Editing a nanobody against a Flavobacteriaceae outer membrane beta-barrel protein

The starting design was a 120-residue nanobody that could not be placed reliably on its target, an outer membrane beta-barrel domain-containing protein from Flavobacteriaceae. All structures and binding effects here were computed and would need confirming by experiment.

Target sequence: MKSKLYWILILALALNLNAQESKFDIEANFPIAIGDNFLGDNHNGIIDLGINYRFLQKEILNLGVSANFGFFKNTKSGATDQNQLFDVKTIPIQPRLFAEFNIPNLEKLRPQVGIGYSILIFNADWADNRDDELPADIDDSEEGFNFNLGIAYDLSEKFFLQAQYDFVKIRVENGVPDISYNTNINILKFGIGYKL

Starting nanobody: QVQLQESGGGLVQAGGSLRLSCAASGRTDRLLAMAWFRQTPGKEREFVAAIRLNPVSTLYADSVKGRLTISRGNAKNTVSLQMNVLKPDDTAVYYCAAYRYLRGDVFDYWGQGTQVTVSS

Folding the sequences together gives this model.
Amino acid sequence: MKSKLYWILILALALNLNAQESKFDIEANFPIAIGDNFLGDNHNGIIDLGINYRFLQKEILNLGVSANFGFFKNTKSGATDQNQLFDVKTIPIQPRLFAEFNIPNLEKLRPQVGIGYSILIFNADWADNRDDELPADIDDSEEGFNFNLGIAYDLSEKFFLQAQYDFVKIRVENGVPDISYNTNINILKFGIGYKL
Amino acid sequence: QVQLQESGGGLVQAGGSLRLSCAASGRTDRLLAMAWFRQTPGKEREFVAAIRLNPVSTLYADSVKGRLTISRGNAKNTVSLQMNVLKPDDTAVYYCAAYRYLRGDVFDYWGQGTQVTVSS
């Protein structure tokens, strides 16, 4: 009977210690498409929301999975001679596997590297819809490899700041020209996160 | 590759009418919209009218509303521009354009143009 109590207490203590470690966090970022590519040239970032889950936490290394959901709009208003004809929304969905490093003597700084996939959902409508029927959106999607670099700075036990860089290599289809303007997407992200 | 061919240009007296046509050929699957632009010498290209192909929706420049009508043509991937009550100011080269890729508001393909001349 006493040995069973020790095992129960040991298990309860272990569960308490594990419950105190943050495995989940959420983030909200301001995304900025950059560079000479269709997203950088034609779209402004609105918001990027993410969730992160660490399935392995070690002294110098954390491993996890994440997903980010972005929202971009084209804000390239045509001059009167070009007229903006379409409102185009681009919604990246970015599942990733990531590594996060705990630096000795700089414990508030957490460099991150990740690889994964980006699915870019496009939705378009007339910039000034004159159709009396319900708007009929034009939808498409493209996808590709995603490489991520990031750095987080802990402000407290719950809040952190971050900067991230996403590179996306889109696999173009359906006659889209296979040139870097169409395939090589660069996104900077600056935001805050909350450890659950 | 999409190729655009305009037709129907010509000389007409002020107050008259013309109908322009543009036919798209090649890889015309997933064409999203077609449009007409016009250009006079020494000026920048000017938007005239656009039509989304499915579902059909139209957009016009303010300068042409009520006089010009863009519509789908009888043949697949063909659009027409009916031009009524023509004015000398409507004299220009009219270009057909097509929008195929959802990357922004830039038209991907352009025709060679057809001349419209409106005499006073």

Numbering runs sequentially along each chain, without an antibody scheme. Each candidate was compared with its parent sequence, the best design up to that point.

The first candidate put methionine in place of the binder's Arg30 in CDR1 and aspartate in place of Tyr101 in CDR3, neither of which had known contacts. With these edits, the binder was expected to bind less tightly. The loops became more negative and lost an aromatic ring, but there was no dependable pose to explain the drop.

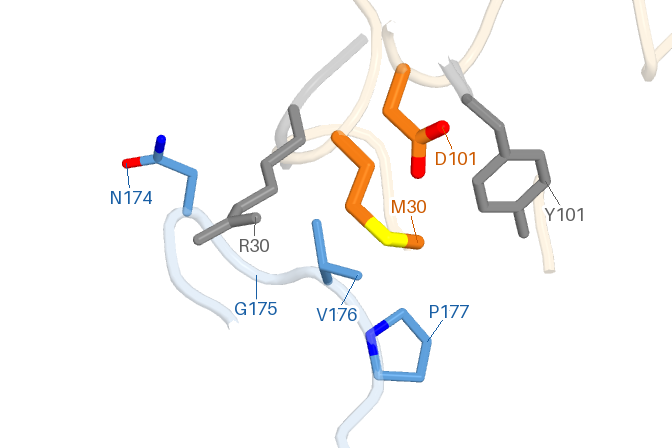
Methionine for Arg30 and aspartate for Tyr101 (old side chains gray, new orange), with target Asn174, Val176 and Pro177 in blue and the old binder overlaid on the new pose. Here and below, any dashes link polar atoms that lie close in one sampled model; the discussion ignores those that don't recur across predictions.

The next candidate had phenylalanine in place of Arg52 in CDR2, again with aspartate in place of Tyr101. In terms of predicted binding, this was a step backward from the parent sequence. Its placement stayed uncertain. Asp101 was common to both losses, which made it a suspect, though it was never tested alone.

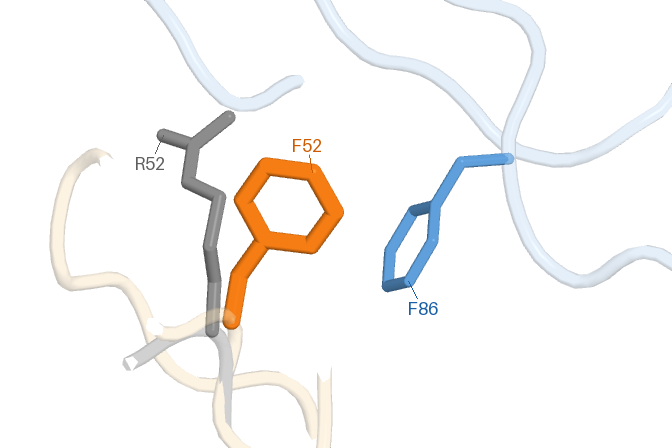
Phenylalanine for Arg52, with target Phe86 and the old binder overlaid on the new pose.

Then came proline in place of Ser57 in CDR2 and isoleucine in place of Gly104 in CDR3. Introducing them was predicted to lower binding. No contacts could be trusted, but both edits restrict the backbone, so the loops may have lost useful conformations.

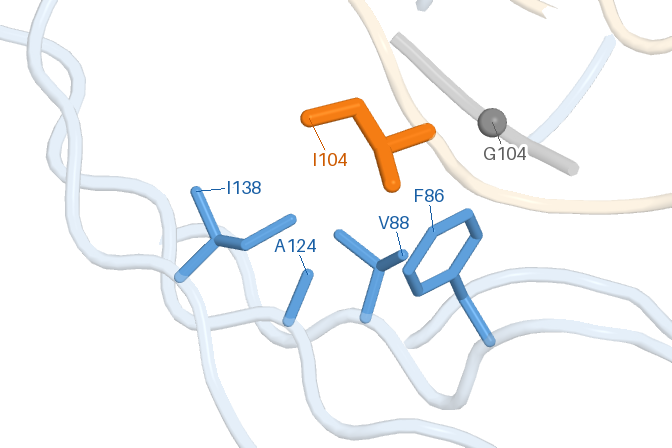
Isoleucine for Gly104, with target Phe86, Val88, Ala124 and Ile138.

Asparagine in place of Ser57 kept that binder position polar, while leucine in place of Arg103 removed a charge from CDR3. Honestly, this mutant looked like a wash in the prediction. It found no clear seat on the target, and neither edit was kept.

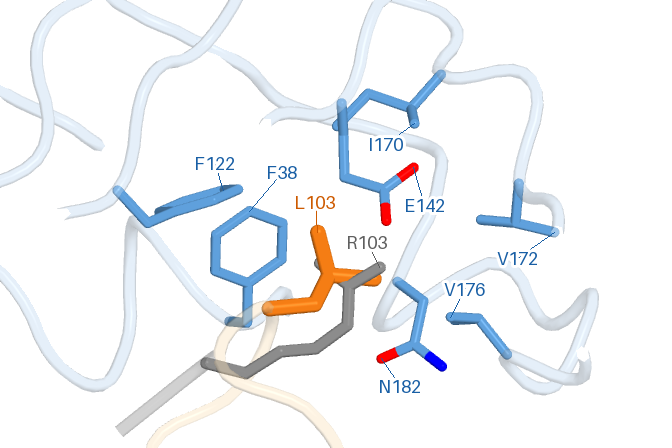
Leucine for Arg103, with target Phe38, Glu142, Val176 and Asn182.

Another candidate made CDR2 more hydrophobic, with isoleucine in place of Pro55 and phenylalanine in place of Ser57. These edits yielded a looser predicted binder. The pose remained unresolved, so the cause was unclear.

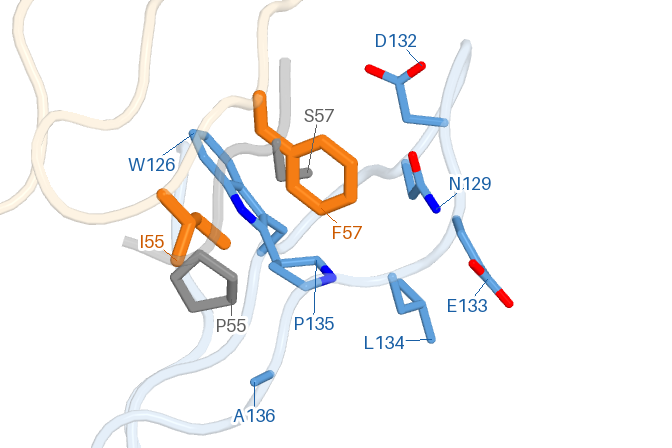
Isoleucine for Pro55 and phenylalanine for Ser57, with target Trp126, Glu133 and Ala136.

In CDR3, valine in place of Tyr99 removed an aromatic ring, and histidine in place of Arg100 removed most of a positive charge. As long as both were included, the binder was expected to underperform the parent sequence. Without a credible pose, neither edit could be blamed.

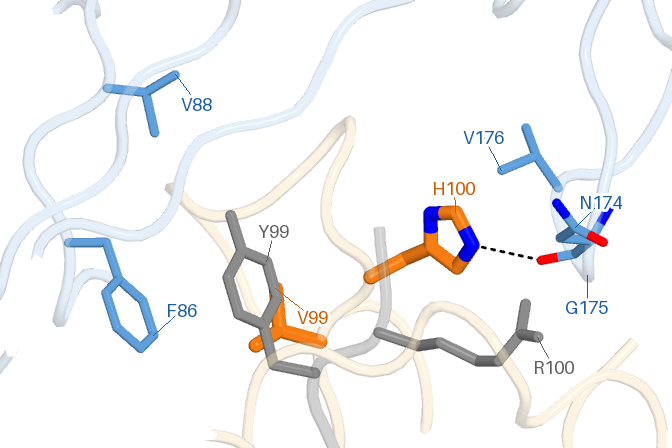
Valine for Tyr99 and histidine for Arg100, with target Phe86, Val88 and Asn174.

Farther along CDR3, glycine went in place of Leu102 and aspartate in place of Arg103. With this pair, weaker binding was predicted. Added flexibility or the reversed charge could have been responsible, but no reliable contacts supported either reading.

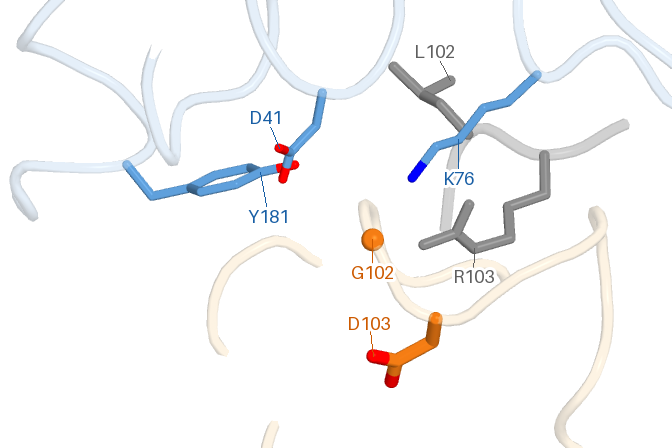
Glycine for Leu102 and aspartate for Arg103, with target Asp41, Lys76 and Tyr181 and the old binder overlaid on the new pose.

Phenylalanine in place of Leu102 and tryptophan in place of Phe107 enlarged two hydrophobic CDR3 side chains. For computed binding, that was neither a gain nor a loss. The extra bulk did not settle the pose, and the parent sequence stayed.

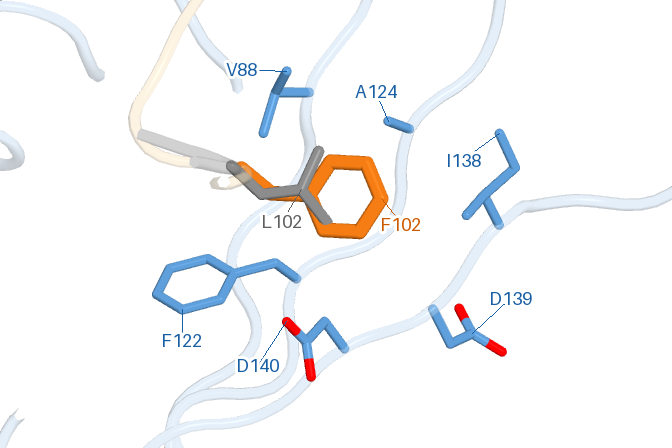
Phenylalanine for Leu102, with target Val88, Phe122, Ala124 and Asp140.

Next, isoleucine in place of Arg52 removed a CDR2 charge, while lysine in place of Arg103 preserved one in CDR3. Introducing these edits lowered modelled binding. The placement was again doubtful. Both candidates lacking Arg52 had lost ground, suggesting a use for it, although each carried a second edit.

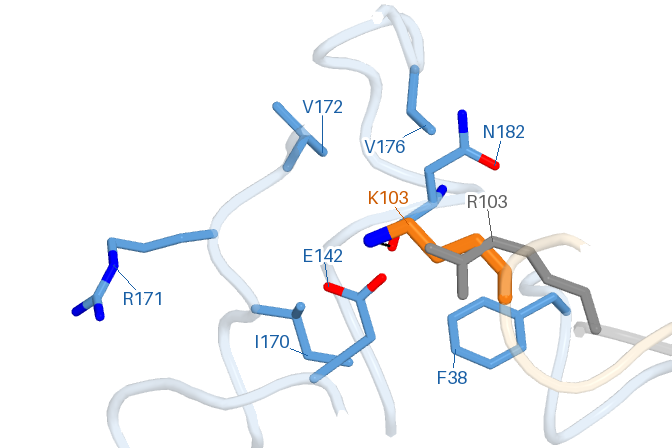
Lysine for Arg103, with target Phe38, Glu142, Val176 and Asn182.

Glutamate in place of Arg100 and arginine in place of Tyr101 set opposite charges side by side in CDR3. This mutant looked like a step backward in predicted binding. It offered no firm contacts to interpret, though a charge of either sign at binder position 101 had now accompanied a loss.

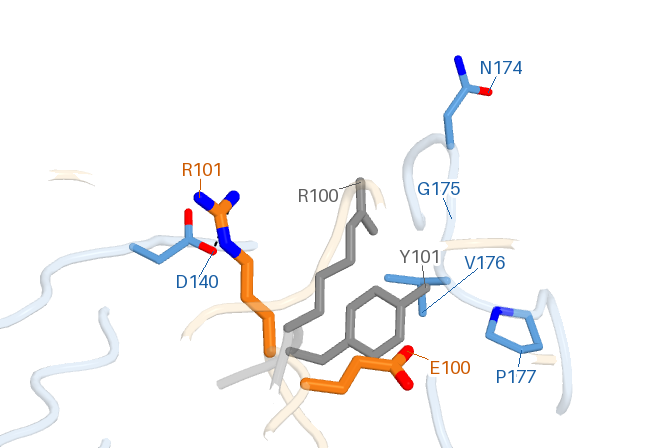
Glutamate for Arg100 and arginine for Tyr101, with target Asp140, Asn174 and Val176.

The following candidate put proline in place of Arg27 in CDR1 and arginine in place of Gly104 in CDR3, both without established partners. Applied to this binder, they yielded roughly the same predicted binding. Pro27 made no lasting contact and Arg104 only grazed the target's Val88, probably too little to matter. Neither was carried forward.

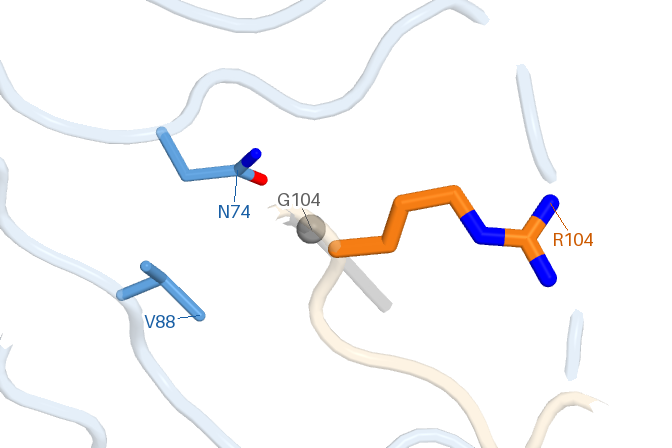
Arginine for Gly104, with target Asn74 and Val88.

Asparagine in place of Arg30 and leucine in place of Tyr101 revisited two binder positions whose contacts were still undefined. With both included, the binder was predicted to outbind the parent sequence by a wide margin, and it became the new parent. Leu101 packed against the target's strand residues Val88, Phe122, Asn123, Ala124, Asp139 and Asp140, while Asn30 only brushed Asp140.

Leucine plausibly suited the nonpolar patch formed by the target's Val88, Phe122 and Ala124. Tyrosine is bulkier and carries a hydroxyl, and aspartate or arginine would be costly to strip of water there. Still, the edits came together, so replacing Arg30 may also have contributed.

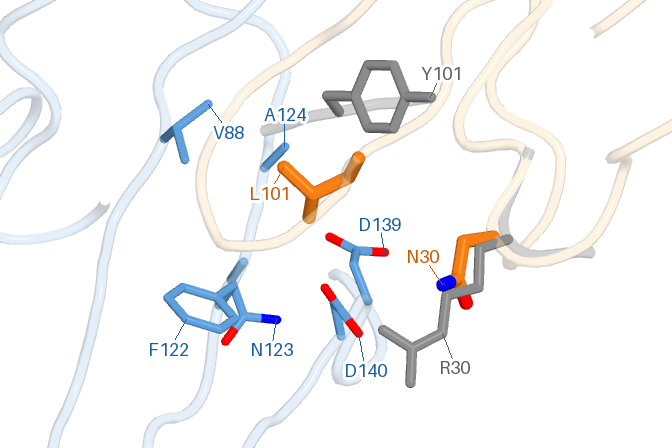
Leucine for Tyr101 and asparagine for Arg30, with target Val88, Phe122, Ala124 and Asp140 and the old binder overlaid on the new pose.

On that parent, aspartate went in place of Leu32 in CDR1 and serine in place of Arg103. Leu32 had rested on the target's Phe86 and Ala124. Arg103 had lain against target Phe38, Glu142 and Val176, with a backbone hydrogen bond to Asp140. With these edits, the binder was expected to bind far less tightly. It no longer held a clear pose, perhaps because aspartate brought a charge to a nonpolar surface, serine was too short to cover arginine's site, or both.

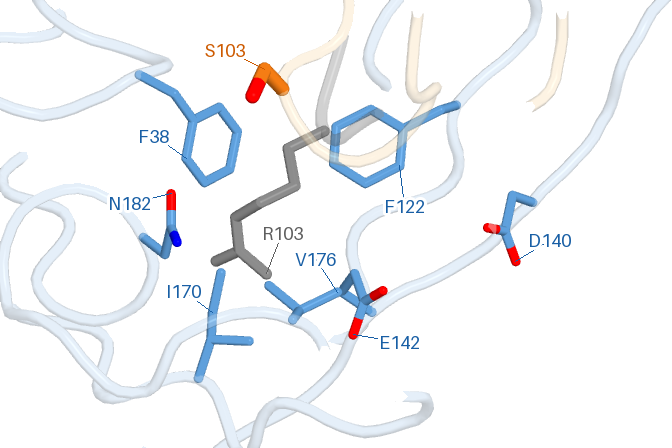
Serine for Arg103, with target Phe38, Asp140, Glu142 and Val176.

The same parent then received alanine in place of Leu32, shortening the side chain on target Phe86 and Ala124, and tryptophan in place of Leu102, which had only skimmed target Asp140. In predicted binding, this was a large step backward. The pose became unreliable. Alanine may have left a gap, which would fit a need for nonpolar bulk at binder position 32, but tryptophan could also have crowded CDR3.

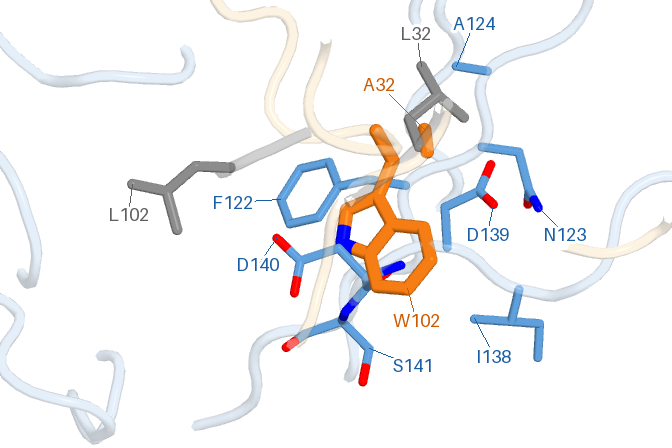
Tryptophan for Leu102 and alanine for Leu32, with target Phe122, Ala124 and Asp140 and the variant overlaid on the earlier design's pose.

Another candidate put phenylalanine in place of Leu32, over target Phe86 and Ala124, and leucine in place of Arg103, over target Phe38, Glu142 and Val176. These edits yielded a tighter predicted binder, and both were kept. Phe32 touched the same two residues. Leu103 retained arginine's packing partners and added the target's Asn182, though the backbone hydrogen bond to Asp140 was no longer seen.

An aromatic ring may have covered target Phe86 more fully, and binder position 103 apparently did not require a positive charge despite the nearby Glu142. Neither edit was isolated, however, and Leu103 had earlier made no difference when paired with Asn57 in the starting design.

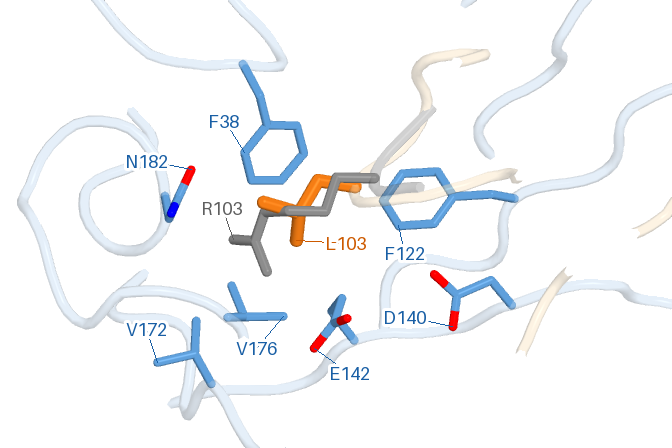
Leucine for Arg103, with target Phe38, Glu142, Val176 and Asn182.

That candidate was the best overall, carrying Asn30, Phe32, Leu101 and Leu103. It was predicted to bind far better than the start, with moderate confidence in its modelled interface.

Final sequence: QVQLQESGGGLVQAGGSLRLSCAASGRTDNLFAMAWFRQTPGKEREFVAAIRLNPVSTLYADSVKGRLTISRGNAKNTVSLQMNVLKPDDTAVYYCAAYRLLLGDVFDYWGQGTQVTVSS

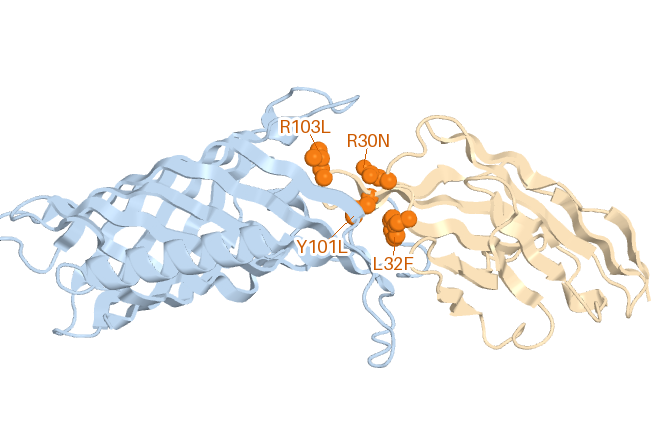
The final complex, with the target pale blue, the binder pale orange and side chains differing from the start as orange spheres.

The predictions favored hydrophobic side chains at three binder positions: leucine at 101 against target Val88, Phe122 and Ala124, phenylalanine at 32 against Phe86 and Ala124, and leucine at 103 against Phe38 and Val176. The binder's Ala33, Tyr99 and framework Phe47 extended that packing across target Leu85 and Phe86. Asn30 had no clear role in the final interface.

The favored design also kept its original CDR2. Arg52 formed a salt bridge with target Asp125 and a hydrogen bond to the Leu134 backbone. Asn54 hydrogen-bonded to target Asp137, and Ser57 to target Trp126 and Glu133, while the binder's Ala50 and Leu59 packed against that tryptophan. Elsewhere, Arg27 bonded to the backbone of target Asn174, and the backbones of Gly104 and Val106 bonded to target His43 and Ala79, respectively.

Because every edit came paired, the warnings are tentative. The predictions leaned against charge at binder position 101, a small or acidic residue at 32, serine or aspartate at 103, and hydrophobic replacements for Arg52 or Ser57. They favored well-fitted nonpolar packing from CDR1 and CDR3, with the polar contacts of CDR2 left intact.